The target is the polymerase nucleotidyl transferase domain-containing protein from Azospirillum.

Target sequence: MAVVDTRNDEKLQILLDRIVPALEPEAVYLFGSRARGDFDEDSDYDLLVIVPDDAPKERRSAVFAHAAKSGTGIPADIVPCRRSFFEANRNQVGTLSYKATHEGVRVYTI

Starting antibody Fv, numbered sequentially along each chain: VH: QVQLVQSGAEVKKPGASVKVSCKASGYTFTYDAIHWVRQAPGQGLEWMGYIIMSNGRTKYNEKFKGKATMTSDTSASTAYMELSSLRSDDTAVYYCARQNIKNDLYLDYWGQGTTVTVSS VL: DIVMTQSPSTLSASVGDRVTITCKASQSVLKYLAWYQQKPGKAPKLLITDATTLQSGVPSRFSGSGSGTEFTLTISSLQPDDFATYFCQQDEETPYTFGQGTKLEIK

Co-folded model of the target and the binder:
């Protein structure tokens, strides 16, 4: 499979510049068509955002995560996920954590 | 240009404490992580943990929990690592290193190292 | 903890030689592996990220390959400046462990 160049993806970098300050994640994974390289210009960015287990409950919500990209005009599905949940499920076929780990690309980490 | 400048060498007796500083200049980003890595004489590199400069959140290698305490002073752009209850096997060079935050995980800038010598 | 094992521990080579250093992980680290160069008395210098991505300013004679559990660093034509110790580091999961190092010596 061809390597997707996430470092030069300007839209992705804009999304990360919003997501990282807002959610203070430990990691972010890109998955879906943009990670596989079979996307078009209208494809959503699918992002799994790994947050610390002790992150405030409101900051782990999909509503809060979606608000972080508000005003960018970039279609994206931003899914927050606790670190412990991610680790427990990242090798369980059928989960988003598995998809992010084995089919996705890590685009941010500490 | 990014630069990490560490405090000078320390000679300590067993049981003492030492606090190593790491001052960042040339680039300050509120989400920067500063990692600490040690290298005992003639040995390889050992990851100790990180601190996020903006909020003080830490992650420790379990081996160093209780030995090392990482703190930061955001206004001074400085990270600190304190080693407590020093023993002779804490003798090492201690490096701080910056994680590149433009969606890359790697330690692209390193301090010059601080030699800590623990001897009776 | 993921154990990173490098081979060989010491490598003697001449200027102009092609050299290869191997790093093995005790479990898959996917592609999340970095290579560093360290000269005596100096901090490590980052060479390669994500197994294959050469850092800016690093000579093109350096290359990386591999994924999963086996990785290699290759220097295609060894130069005098390349005599150093080389470390791999996995960054897939904490603690972010290093290999024990490979010392590259002049023959």
């Amino acid at each position: 499979m061809a390597v997707v160049d996430t470092r030069n993806d300007e839209k992705l970098q804009i999304l990360l510049d919003r997501i990282v300050p807002a959610l203070e994640p430990e990691a972010v994974y890109l998955f879906g068509s943009r990670a596989r390289g079979d996307f078009d210009e209208d494809s959503d960015y699918d992002l799994l955002v790994i947050v610390p287990d002790d992150a405030p409950k409101e900051r782990r919500s999909a509503v809060f995560a979606h608000a972080a990209k508000s005003g960018t005009g970039i279609p994206a599905d931003i899914v927050p996920c606790r670190r412990s949940f991610f680790e427990a499920n990242r090798n369980q076929v059928g989960t988003l954590s598995y998809k992010a780990t084995h089919e996705g690309v890590r685009v941010y980490t500490i | 240009q990014v630069q990490l400048v560490q405090s000078g060498a320390e000679v300590k007796k067993p049981g003492a404490s030492v606090k190593v500083s790491c001052k960042a200049s040339g680039y300050t980003f509120t989400y920067d992580a500063i990692h600490w890595v040690r290298q005992a004489p003639g040995q390889g590199l050992e990851w100790m943990g990180y601190i996020i400069m903006s909020n003080g959140r830490t992650k420790y290698n379990e081996k160093f929990k209780g030995k090392a305490t990482m703190t930061s002073d955001t206004s001074a752009s400085t990270a600190y690592m304190e080693l407590s209850s020093l023993r002779s096997d804490d003798t090492a060079v201690y490096y701080c290193a910056r994680q590149n935050i433009k969606n890359d995980l790697y330690l692209d800038y390193w301090g010059q190292g601080t030699t800590v010598t623990v001897s009776s | 903890d993921i154990v990173m094992t490098q081979s060989p521990s010491t490598l003697s080579a001449s200027v102009g030689d092609r050299v290869t250093i191997t790093c093995k992980a005790s479990q898959s680290v996917l592609k999340y592996l970095a290579w560093y160069q360290q000269k005596p008395g100096k901090a490590p210098k980052l060479l390669i990220t994500d197994a294959t991505t050469l850092q800016s300013g690093v000579p093109s004679r350096f290359s990386g390959s591999g994924s999963g559990t086996e990785f290699t660093l290759t220097i295609s034509s060894l130069q005098p400046d390349d005599f150093a110790t080389y470390f791999c580091q996995q960054d897939e999961e904490t603690p972010y462990t290093f290999g024990q190092g490979t010392k590259l010596e002049i023959k």

Every structure and outcome here is a computer prediction, with nothing measured in a lab.

## Step 1

VL Y32 lies against target R106 and hydrogen-bonds to its backbone. What does Y to S at position 32 do?

Prediction: The variant is expected to be a far weaker binder, with no reliable placement on the target. Serine is probably too short to supply either contact. The starting design remains the baseline.

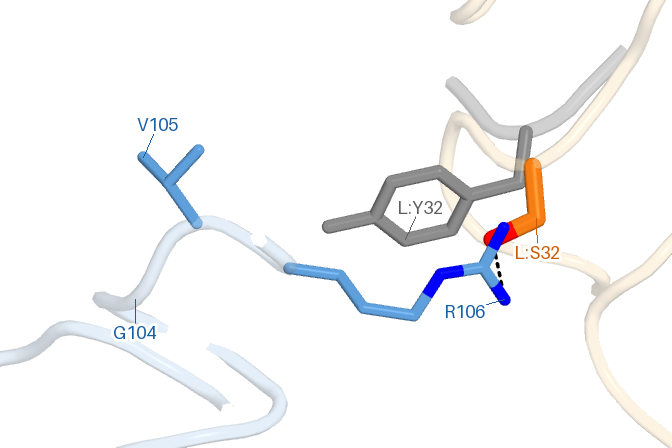
VL Y (gray) to S (orange) at position 32, with target G104, V105 and R106 (blue). In every panel, a dashed line is a polar contact in that particular model; a bond that most other predictions lack is treated as absent in the text.

## Step 2

VL L30 grazes target T101 and H102, while VL Y96 packs against target I110 and hydrogen-bonds to its backbone. What follows from L to K at position 30 plus Y to F at position 96?

Prediction: The modelled interface deteriorates sharply, leaving no trustworthy pose. Losing the tyrosine hydroxyl may matter, but the two edits cannot be separated.

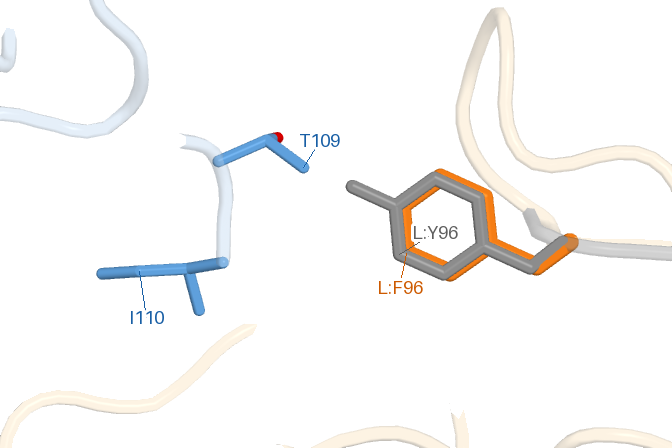
VL Y to F at position 96, overlaid on the baseline pose, with target T109 and I110.

## Step 3

VH S54 has no consistent contact, and VH I101 skims target Y108. How do S to R at position 54 and I to L at position 101 fare together?

Prediction: This design is predicted to bind more tightly and becomes the baseline. R54 brushes target P21 and E24, and L101 packs against target Y108 and I110, although VH D104 loses its salt bridge to target R7. Charge attraction, hydrophobic packing or both could be responsible.

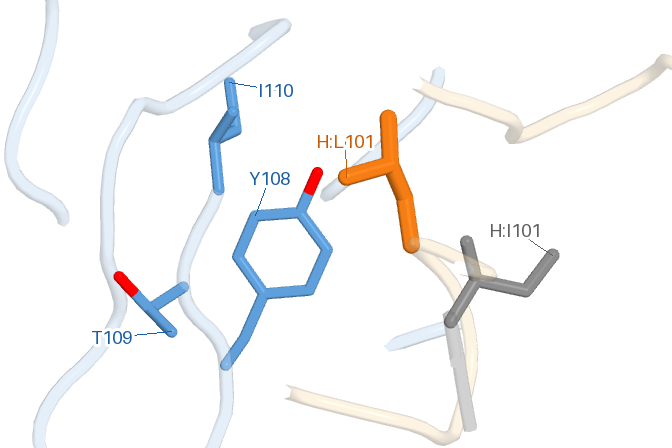
VH I to L at position 101, with target Y108, T109 and I110.

## Step 4

VH R57 rests on target P52 and forms a salt bridge with target D54. What happens with R to K at position 57?

Prediction: The edit is predicted to destabilize the complex severely, and no dependable pose emerges. Since the charge is kept, arginine's reach and flat guanidinium group probably matter.

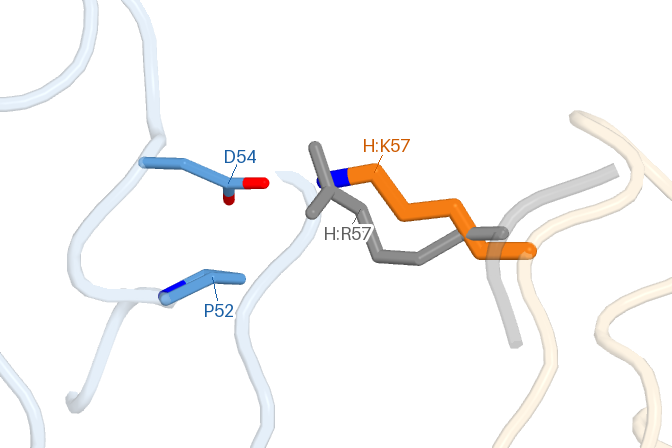
VH R to K at position 57, with target P52 and D54.

## Step 5

VH R54 lightly touches target P21 and E24. What about R to K at position 54?

Prediction: Expected binding is about the same, so the baseline keeps arginine. Lysine makes no lasting contact, while VH D104 regains its salt bridge to target R7. Either positive residue may suffice near the acidic E24.

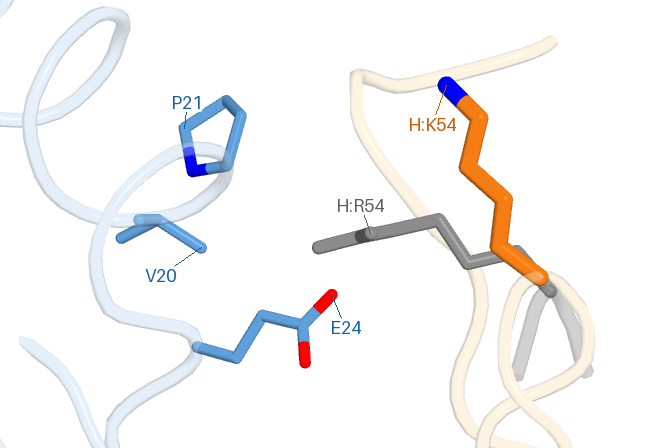
VH R to K at position 54, with target V20, P21 and E24.

## Step 6

With that same VH arginine beside target P21 and E24, what does R to A at position 54 do?

Prediction: The variant is predicted to bind more weakly. Alanine finds no steady partner, though VH N103 gains a hydrogen bond to target Q13. The contrast with lysine suggests that a long, positive side chain helps.

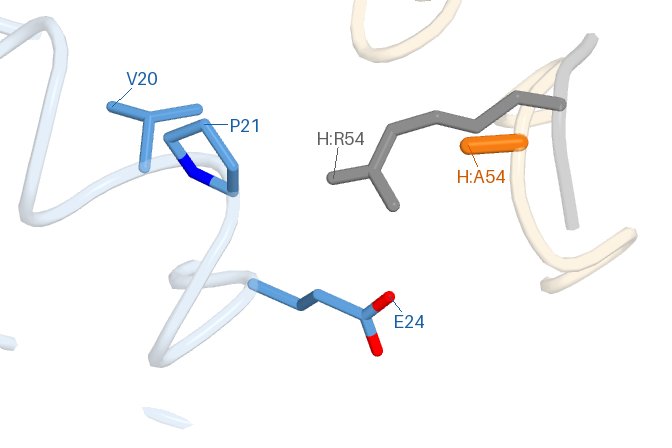
VH R to A at position 54, with target V20, P21 and E24.

## Step 7

In the baseline, VH L105 leans on target Y108. How does L to W at position 105 compare?

Prediction: The modelled interface is about as good, and leucine stays. Tryptophan packs against target T109 instead, apparently an even trade.

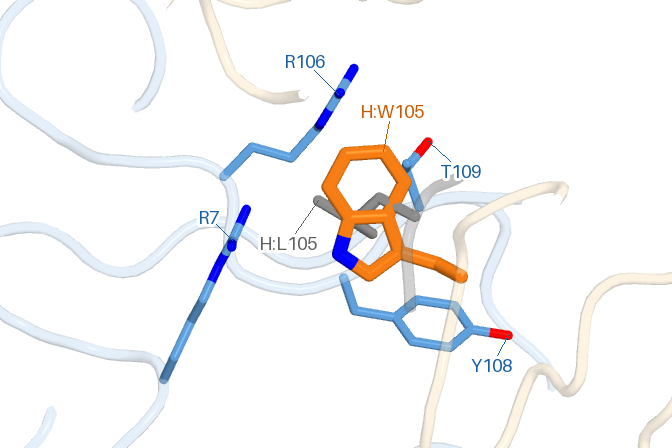
VH L to W at position 105, with target R7, R106, Y108 and T109.

## Step 8

VH Y50 packs against target I110. What is the effect of Y to F at position 50?

Prediction: A weaker binder is expected. The ring still meets I110, but VH R57 loses its salt bridge to target D54. The hydroxyl may help to organize the neighboring loop.

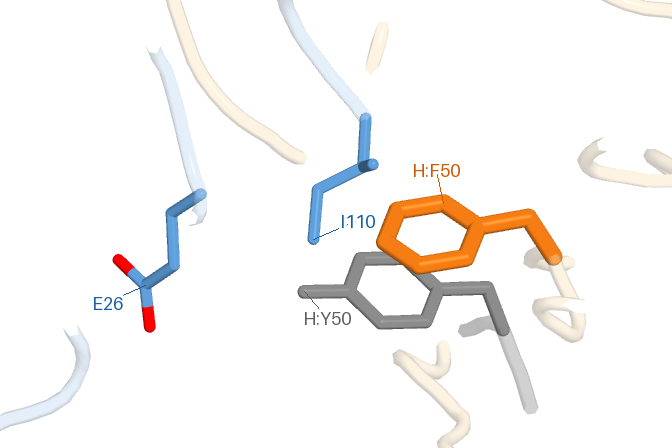
VH Y to F at position 50, with target E26 and I110.

## Step 9

VH R54 grazes target P21 and E24, and VL Y32 packs and hydrogen-bonds with target R106. What comes of combining R to M at VH position 54 with Y to Q at VL position 32?

Prediction: The combination is predicted to bind far more weakly, with no credible placement. Earlier steps suggest that losing either the charge or the ring could contribute.

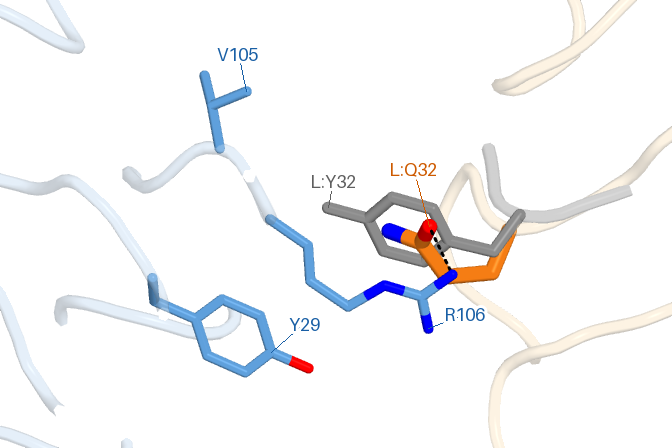
VL Y to Q at position 32, with target Y29, V105 and R106.

## Step 10

VH R54 still sits at the edge of target P21 and E24. How does R to Y at position 54 fare?

Prediction: Tyrosine is predicted to destabilize the complex greatly, leaving the pose uncertain. It removes the charge, and its rigid ring may also fit poorly.

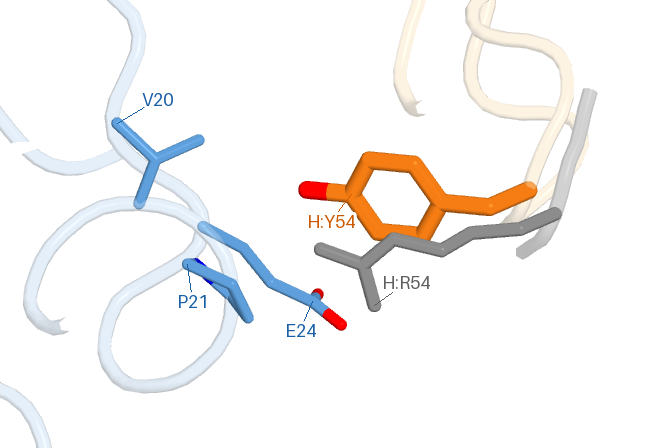
VH R to Y at position 54, with target V20, P21 and E24.

## Step 11

VH D104 has no steady target partner in the baseline. What does D to R at position 104 do?

Prediction: The modelled interface improves, and the edit joins the baseline. Arginine forms a salt bridge with target D17, packs against target Y108 and shares a backbone-to-backbone hydrogen bond with target T109. VH H35 also meets target I110. The long, positive side chain seems to suit a patch that is both acidic and aromatic.

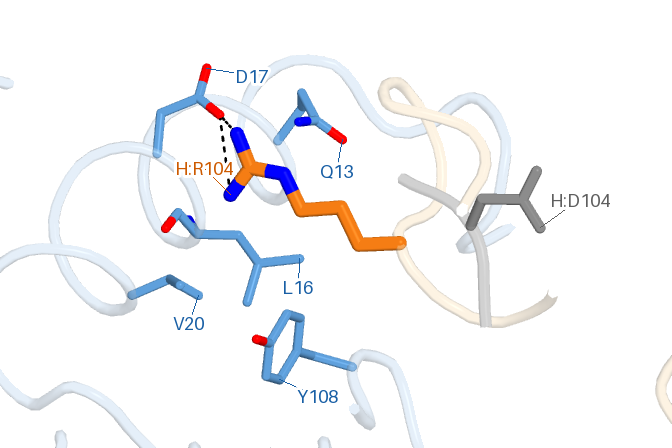
VH D to R at position 104, with target Q13, L16, D17, V20 and Y108.

## Step 12

VH Q99 hydrogen-bonds to the backbone of target T109 and lies against target I110. What follows from Q to W at position 99?

Prediction: Predicted binding hardly changes, so glutamine stays. Tryptophan only skims T109, and the contacts do not explain why this is tolerated.

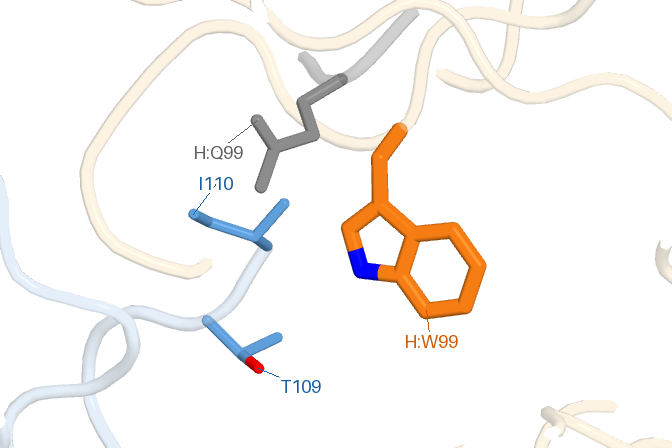
VH Q to W at position 99, with target T109 and I110.

## Step 13

VL L30 now brushes target R90 and T101. What about L to Q at position 30?

Prediction: The complex is predicted to be about as stable, and the baseline stands. Glutamine grazes target T101 and H102, suggesting a peripheral position. VH K59, L101 and R104 gain contacts with target E26, I110 and L16 respectively, while VH H35 leaves I110.

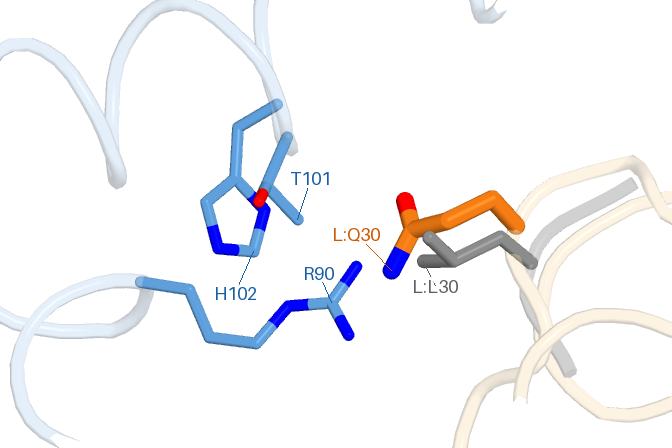
VL L to Q at position 30, with target R90, T101 and H102.

## Step 14

VH N103 makes glancing contact with target R7 and V107. How does N to F at position 103 compare?

Prediction: It is expected to give a stronger binder and enters the baseline. Phenylalanine has no consistent target contact, so its effect may be indirect, perhaps through loop shape. VH R104 gains a hydrogen bond to target Q13, and VH K59 pairs with target E26 but approaches the like-charged target R83. VH H35 loses contact with target I110.

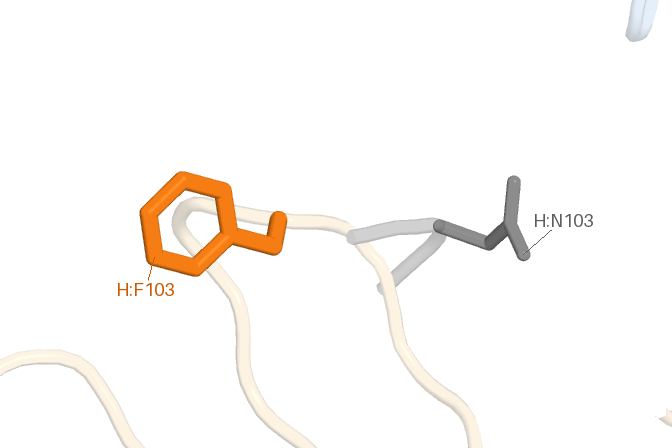
VH N to F at position 103, with the earlier binder overlaid on the new pose and no target residue near enough to draw.

## Step 15

VH K102 just reaches target D17. What does K to M at position 102 do?

Prediction: The modelled interface deteriorates, so lysine stays. Methionine brushes target Q13 and D17, and VH K59 is no longer close to target R83. Lost attraction to D17 is a plausible cause.

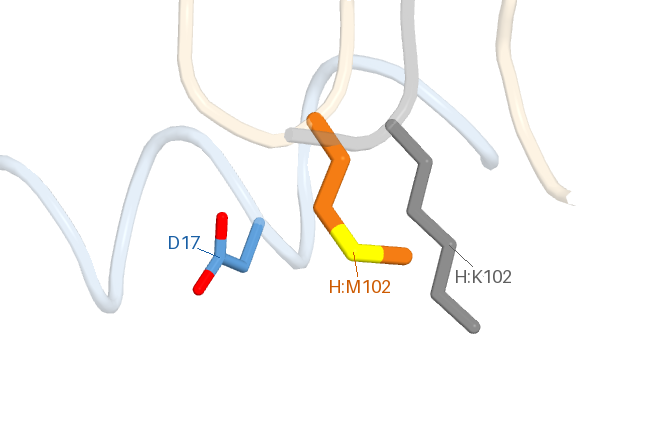
VH K to M at position 102, with target D17.

## What the predictions favor

The best design, from step 14, carries VH R54, L101, F103 and R104, and is predicted to bind far more tightly than the start.

Final sequence: VH: QVQLVQSGAEVKKPGASVKVSCKASGYTFTYDAIHWVRQAPGQGLEWMGYIIMRNGRTKYNEKFKGKATMTSDTSASTAYMELSSLRSDDTAVYYCARQNLKFRLYLDYWGQGTTVTVSS VL: DIVMTQSPSTLSASVGDRVTITCKASQSVLKYLAWYQQKPGKAPKLLITDATTLQSGVPSRFSGSGSGTEFTLTISSLQPDDFATYFCQQDEETPYTFGQGTKLEIK

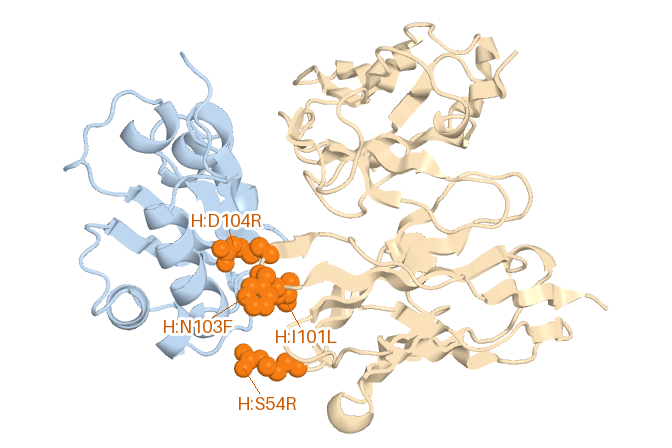
The final complex, with the target pale blue, the binder pale orange and side chains that differ from the start as orange spheres.

The predictions favor tyrosines against the target's C-terminal stretch: VL Y32 on R106, and VH Y50 and probably VL Y96 on I110. Around them, charges are matched. VH R54, R57, K59 and R104 pair with target E24, D54, E26 and D17 respectively, and VL D91 and E92 with target R106 and R90. Phenylalanine is favored at VH 103, while VH 99, VH 105 and VL 30 tolerate the replacements tried.

They argue against shrinking VL Y32, removing the hydroxyl of VH Y50, putting neutral residues at VH 54 or 102, and treating lysine as a substitute for VH R57.